# Designing an antibody against RPA0616

The target is the nucleoid-associated protein RPA0616 from Rhodopseudomonas palustris.

Target sequence: MADFLGMMKQAAQLQSKMKAMQAELDQIEVEGLSGGGLVKVRMSAKMEVRGISIDPSLIKADEREVLEDLLAAAHGDAHRKAEAAMQEKMQALTGGLGLPPGLGLG

Starting antibody Fv, numbered sequentially along each chain: VH: EVQLVQSGAEVKKPGSSVKVSCKASGYTSDIYYIHWVRQAPGQGLEWIGEIFVYNSATKYNQKFKDRATLTVDKSTSTAYMELSSLRSEDTAVYYCARFRYERGSLGFPVWGQGTLVTVSS VL: DIQMTQSPSSVSASVGDRVTITCKASQSVLSYLAWYQQKPGKSPKLLIYKAGNRESGVPSRFSDSGSGTDFTLTISSLQPEDFATYFCQQSWYPPFTFGGGTKVEIK

In silico complex, binder last:
Amino acid sequence: MADFLGMMKQAAQLQSKMKAMQAELDQIEVEGLSGGGLVKVRMSAKMEVRGISIDPSLIKADEREVLEDLLAAAHGDAHRKAEAAMQEKMQALTGGLGLPPGLGLG
Amino acid sequence: EVQLVQSGAEVKKPGSSVKVSCKASGYTSDIYYIHWVRQAPGQGLEWIGEIFVYNSATKYNQKFKDRATLTVDKSTSTAYMELSSLRSEDTAVYYCARFRYERGSLGFPVWGQGTLVTVSS
Amino acid sequence: DIQMTQSPSSVSASVGDRVTITCKASQSVLSYLAWYQQKPGKSPKLLIYKAGNRESGVPSRFSDSGSGTDFTLTISSLQPEDFATYFCQQSWYPPFTFGGGTKVEIK
């Protein structure tokens, strides 16, 4: 009984920590840039695109392929930054709360 | 059809500088990137940096940031890579390349013909 | 910097053979990997970008697989024009690094 109750308490704590982490990741926003800043993609640490900004100088009928390339680049930049932000947050959360990943939990 | 034509081979002494040109043709726009990559004899390819022609925005491999300078002359559609304080290990073929993005990744579908830079006493 | 390790460094094969080249990244690059072909005295030629996407005009005998750290390039039926050196390149995190190359020689 004591071992079962201890396992239930640990499971509840992990579930709560995961929910808090998901909420914090949703509130972290990064910005990917391309074309020297003429294209911007805003993205959450959960990889959700929050907005796209395109400088009007890029809105030209005959330059569709170039704009597509710059958007892909800005999205890629945002994706790399969002991944880094997620990893940093996970590291801080596990390190700051003293809960090691894995079976080391006693 | 887009082409990148580079300046000719150069022989340089250690401690000097080299400036390689890369002329883009077949383009009607200045909204593109030029990347620079080098290949030393018997070695792999090494990324030096990039420049966005429209506004001259640059990004450098940190290995080269203190010695490499990327510039562009929009009036001639020509990009330049200058490498200073040359050493014998800078002997390589230097390429300019245009990139393609798809789903946020880089690929280089168009390359210049390469410029051999030889650094020797 | 992310190190890219290719193997083998060279391979000798006959026309019609299946050739497989591997590329291993020192850390995950997700799917941001490209493959190039380079013939002697020529500039590299893009074959595959962002793992799984064959460049226009590249024959269907060229394919790739993998994600994360382990990638392969396969030539399903080697042709005489496929004699070349092949490089992988990660485009996930600057500086964008290349593998050391695999020289494919036709017997």

Every structure and outcome here reflects a computer prediction, not a laboratory measurement.

## The CDR3 loops and the target's helical face

The first mutant, heavy-chain Gly104Leu with light-chain Trp92Leu, is disfavored by the calculation, so the starting design remains the reference. Gly104 in CDR-H3 only grazes target Ala72, while Trp92 in CDR-L3 lies against target His79, Arg80 and Glu83. The mutant cannot be placed confidently, but leucine may be too bulky for the first site or too small for the second.

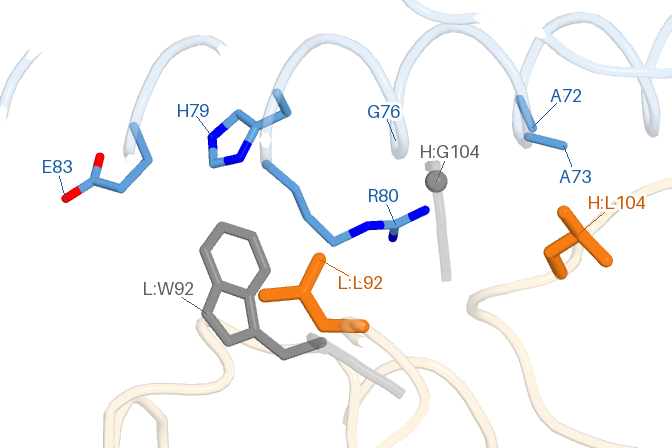
Heavy-chain Gly104Leu and light-chain Trp92Leu overlaid on the reference pose near target Ala72, His79, Arg80 and Glu83, with old side chains gray, new ones orange and target residues blue. Here and below, any dashes link polar atoms that lie close in one sampled model; the text follows the consensus of the predictions, so the two can differ.

Heavy-chain Glu102Lys with Leu106Arg is predicted to strengthen binding, and this mutant becomes the reference. In CDR-H3, Glu102 merely brushes target Ala72, whereas Lys102 rests against target Glu65 and forms a salt bridge with it. Leu106 has no steady partner, and Arg106 just reaches Ala72. Reversing a charge beside an acidic helix is the likeliest benefit, apparently outweighing the loss of light-chain Trp92's packing and backbone hydrogen bond with target Arg80.

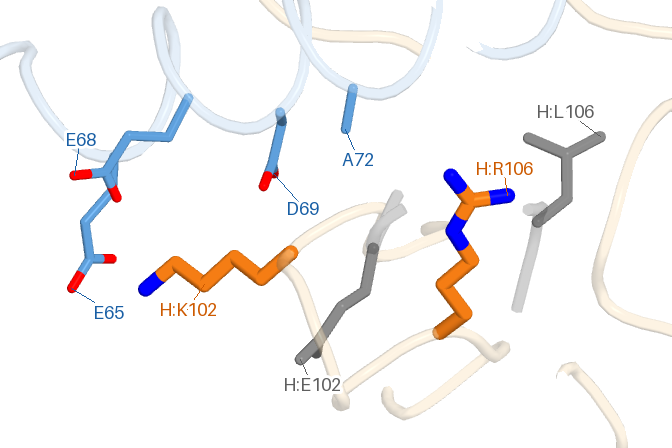
Heavy-chain Glu102Lys and Leu106Arg beside target Glu65, Glu68, Asp69 and Ala72.

Combining heavy-chain Tyr33Phe, Lys102Ile and Arg106Asn is predicted to be severely damaging. Tyr33 in CDR-H1 hydrogen-bonds to the backbone of target Gly35 and leans on Leu70. No reliable pose emerges, but phenylalanine lacks tyrosine's hydroxyl, isoleucine cannot keep the salt bridge to target Glu65, and asparagine removes another positive charge.

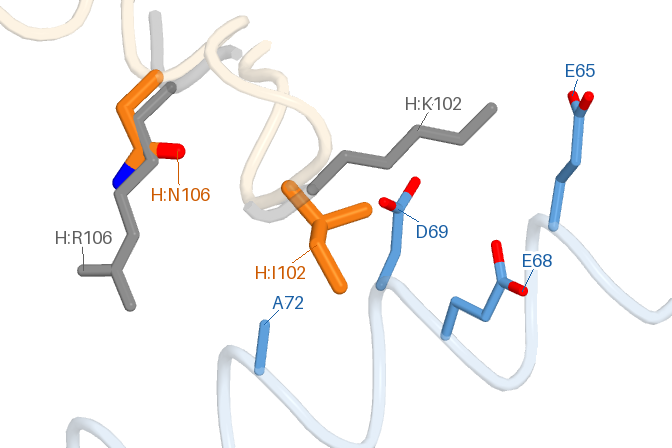
Heavy-chain Lys102Ile and Arg106Asn near target Glu65, Glu68, Asp69 and Ala72.

## The target's glycine-rich loop and the nearby helix

The calculation strongly disfavors heavy-chain Ser29Arg with Phe52Glu. In the reference, Ser29 in CDR-H1 hardly reaches target Glu63, but Phe52 in CDR-H2 covers target Gly35, Leu38 and Leu70. The new contacts are uncertain, though pressing a carboxylate onto this greasy patch would plausibly be costly.

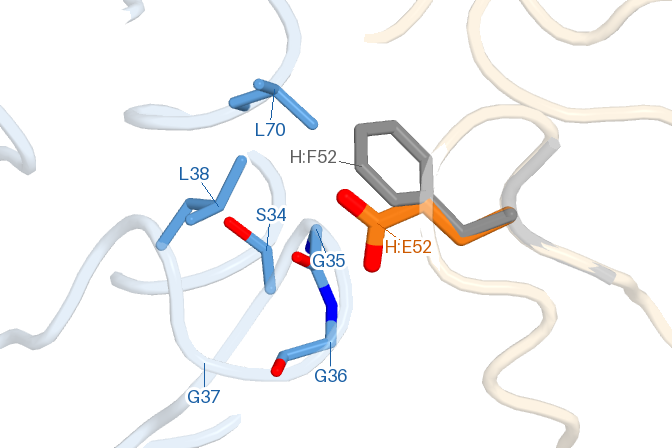
Heavy-chain Phe52Glu overlaid on the reference pose by target Gly35, Leu38 and Leu70.

Heavy-chain Arg98Ser plus Arg100Gly is predicted to weaken binding greatly. Both CDR-H3 arginines only skim target Asp69 in the reference, and the mutant has no dependable pose, so contacts do not explain the drop. Lost positive charge or a floppier loop might.

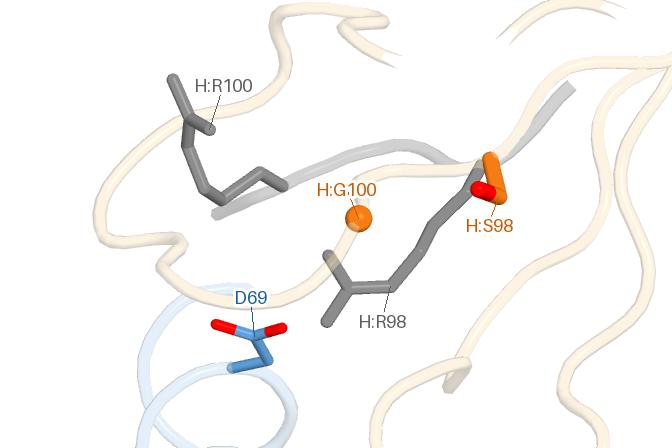
Heavy-chain Arg98Ser and Arg100Gly overlaid on the reference pose near target Asp69.

Pairing heavy-chain Asn55Arg with Arg106Lys is disfavored by the calculation. Asn55 in CDR-H2 hydrogen-bonds to the backbone of target Gly35 and Gly36, a job suited to a short amide. Arginine may be too long for it, although its placement is unresolved. The mutation at 106 preserves the charge at a marginal contact.

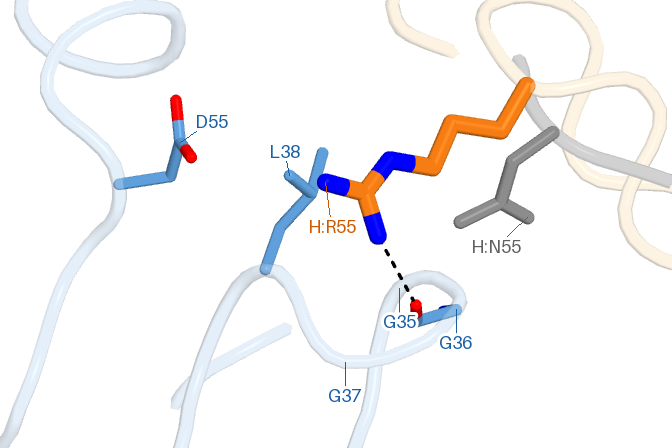
Heavy-chain Asn55Arg with the target's Gly35, Gly36, Leu38 and Asp55.

Heavy-chain Ile31Val and Tyr33His, together with light-chain Tyr93Glu, are predicted to be highly damaging. Ile31 in CDR-H1 nestles against target Leu58 and Val66, Tyr33 holds the glycine-rich loop, and Tyr93 in CDR-L3 lies on target Arg80. Every replacement is smaller, so lost packing is a reasonable guess in the absence of a trustworthy structure.

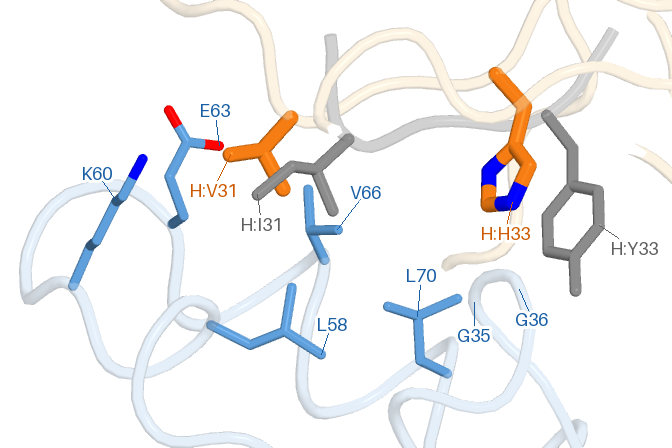
Heavy-chain Ile31Val and Tyr33His among target Gly35, Leu58, Val66 and Leu70.

For heavy-chain Tyr33Trp and Asn55Asp with light-chain Tyr93Lys, the prediction is much weaker binding. How this mutant sits is unclear. Tryptophan may not reproduce Tyr33's bond to target Gly35, aspartate's side chain cannot donate hydrogen bonds as asparagine's does, and lysine could be repelled by target Arg80.

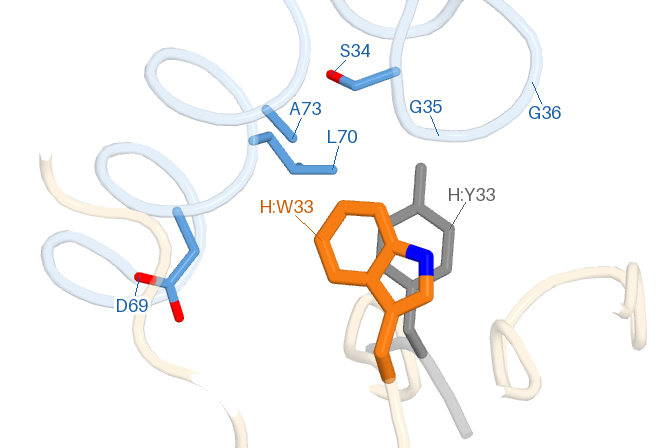
Heavy-chain Tyr33Trp near target Gly35, Asp69, Leu70 and Ala73.

Heavy-chain Asn55Thr with Lys102Ile is predicted to weaken binding. Threonine may fall short of the loop backbone that Asn55 reaches, and isoleucine gives up the charge that pairs with target Glu65. Neither new side chain can be located with confidence.

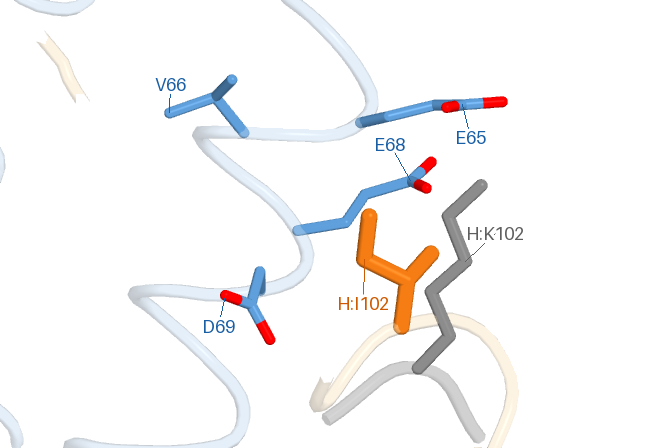
Heavy-chain Lys102Ile beside target Glu65, Val66, Glu68 and Asp69.

A mutant carrying heavy-chain Phe52Tyr, Asn55Glu and Arg100Met is heavily disfavored by the calculation. Its geometry is uncertain, but it adds a hydroxyl where Phe52 meets the target's leucines and swaps Asn55's amide for a longer acid. Losing Arg100 shifts the charge further toward negative, probably a poor match for this acidic surface.

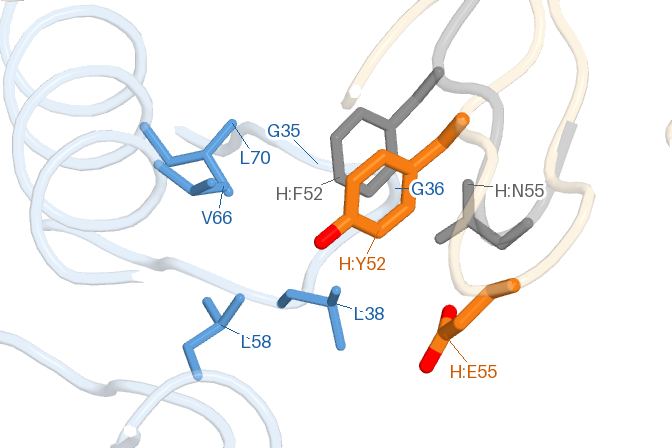
Heavy-chain Phe52Tyr and Asn55Glu by target Gly35, Gly36, Leu38 and Leu70.

Heavy-chain Tyr33Leu with Tyr101Leu is predicted to weaken binding sharply. Tyr101 in CDR-H3 spreads across target Asp69, Ala72 and Ala73, where the small alanines leave room for a flat ring. No convincing pose results, and leucine probably replaces neither that broad contact nor Tyr33's hydrogen bond.

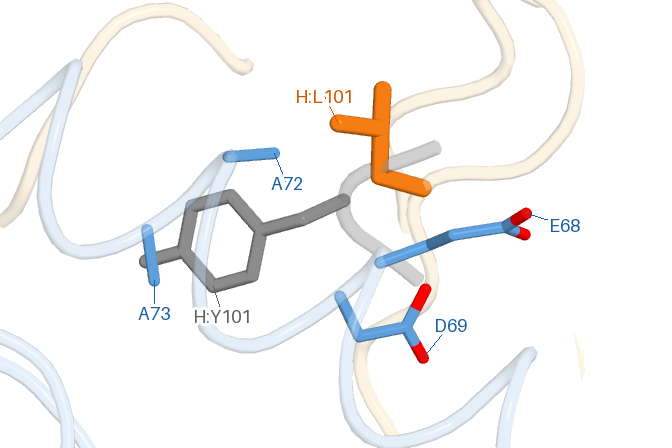
Heavy-chain Tyr101Leu overlaid on the reference pose at target Glu68, Asp69, Ala72 and Ala73.

Together, heavy-chain Asn55Ser, Lys59Asn and Arg100Tyr are predicted to be damaging. Lys59 in CDR-H2 and Arg100 only fleetingly meet target Asp77 and Asp69, respectively, yet their charges may attract from a distance. Serine may also be too short to keep Asn55's bonds, though the mutant's contacts remain undefined.

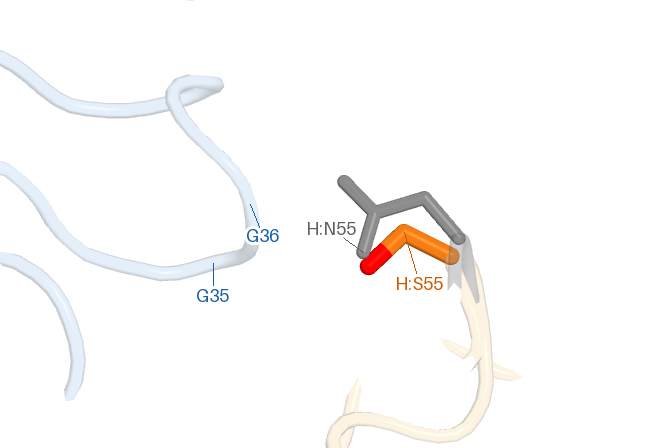
Heavy-chain Asn55Ser next to target Gly35 and Gly36.

Heavy-chain Asn55Asp with Arg98His is strongly disfavored by the calculation. This mutant, whose pose is also unsettled, loses the amide that grips the target's loop and most of a positive charge near target Asp69. Mutants with an acid at position 55 fare worse than those with arginine, threonine or serine, which suggests that negative charge is especially unwelcome there, although each carries other mutations.

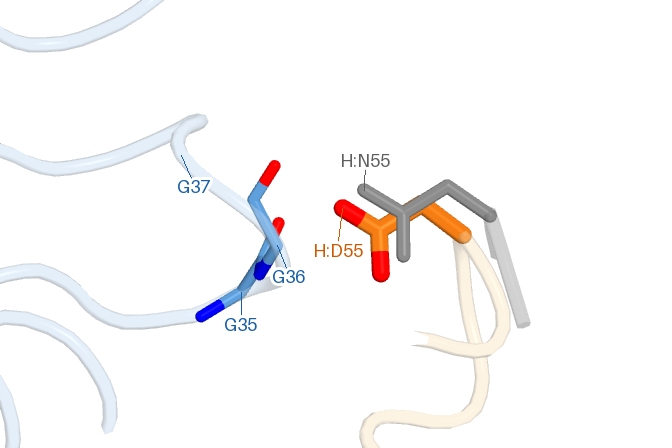
Heavy-chain Asn55Asp overlaid on the reference pose beside target Gly35, Gly36 and Gly37.

## The target's acidic stretch from Glu63 to Asp69

Heavy-chain Ile31Lys and Val53Pro with light-chain Trp92Tyr are predicted to be advantageous, and all three pass into the new reference. Lys31 keeps isoleucine's packing against target Leu58 and Val66, then adds a salt bridge to Glu63 and a hydrogen bond to the backbone of Ser57. Its greasy stem and charged tip seem to suit the site, despite the like charge of target Lys60 nearby.

Neither valine nor proline at 53 in CDR-H2 makes steady contact with the target. Light-chain Tyr92 trades packing against target His79 for a hydrogen bond to Glu83. Elsewhere, heavy-chain Tyr32 settles onto target Val66, and heavy-chain Tyr33 leaves target Leu70. Lys31 offers the clearest explanation, but its effect is not isolated.

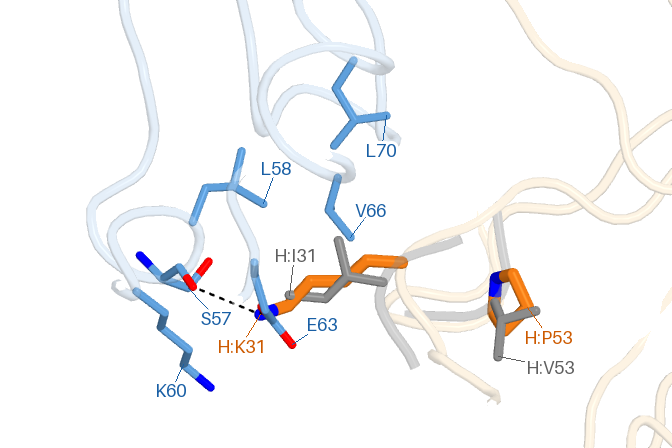
Heavy-chain Ile31Lys and Val53Pro with target Ser57, Leu58, Lys60, Glu63 and Val66.

Heavy-chain Lys102Arg with light-chain Tyr92Trp is favored by the calculation, and both mutations are kept. In the reference, Lys102 now lies along target Glu68 and Asp69, with a salt bridge to Glu68 and a hydrogen bond from its own backbone to Asp69. Arg102 retains that packing and hydrogen bond, extends onto Glu65, and forms salt bridges with Glu65 and Asp69 instead. Its broad guanidinium group may span neighboring acids better.

Meanwhile, heavy-chain Arg106 gains a hydrogen bond to the backbone of target Ala72, and light-chain Trp92 returns to target His79 at the expense of the bond to Glu83. These changes could also contribute.

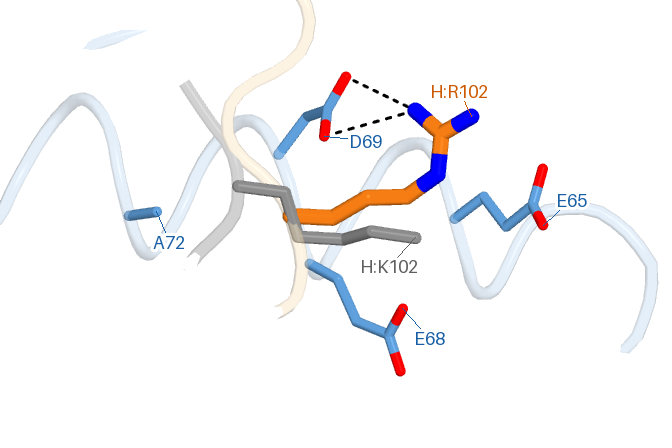
Heavy-chain Lys102Arg beside target Glu65, Glu68, Asp69 and Ala72.

## The whole interface

This last mutant is the best of the series, differing from the start by heavy-chain Ile31Lys, Val53Pro, Glu102Arg and Leu106Arg. The calculation favors it over the start by a wide margin, with moderate confidence in its interface.

Final sequence: VH: EVQLVQSGAEVKKPGSSVKVSCKASGYTSDKYYIHWVRQAPGQGLEWIGEIFPYNSATKYNQKFKDRATLTVDKSTSTAYMELSSLRSEDTAVYYCARFRYRRGSRGFPVWGQGTLVTVSS VL: DIQMTQSPSSVSASVGDRVTITCKASQSVLSYLAWYQQKPGKSPKLLIYKAGNRESGVPSRFSDSGSGTDFTLTISSLQPEDFATYFCQQSWYPPFTFGGGTKVEIK

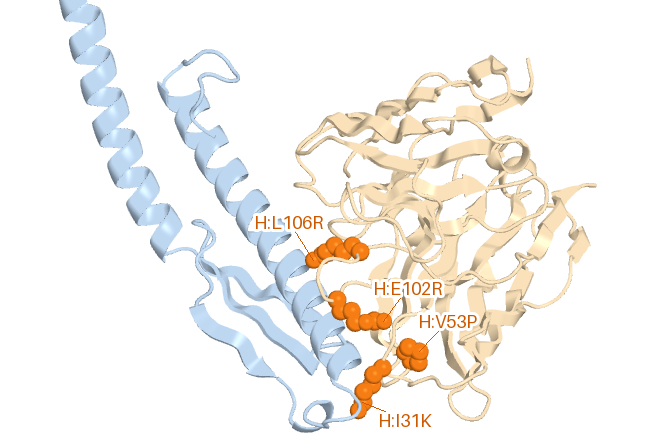
The final complex, with the target pale blue, the antibody pale orange and side chains that differ from the start as orange spheres.

Against this target, the predictions favor long, positive side chains facing the acidic stretch: lysine at heavy-chain 31 and arginine at heavy-chain 102. In the final model, heavy-chain Lys59 and Arg103 add salt bridges to target Asp77 and Glu68, respectively, although Arg103 also lies near the like charge of target Arg64.

They also favor keeping heavy-chain Tyr33 and Asn55 for hydrogen bonds to the glycine-rich loop, and aromatic rings for packing: heavy-chain Phe52 on the target's leucines, heavy-chain Tyr101 over its alanines, and light-chain Trp92 and Tyr93 against its His79 and Arg80.

Because every mutant combines mutations, these preferences are inferences. With that caution, the predictions argue against placing acids at heavy-chain 52 or 55, replacing heavy-chain Tyr33 or Asn55, shrinking the aromatic contacts to leucine, or stripping positive charge from CDR-H3.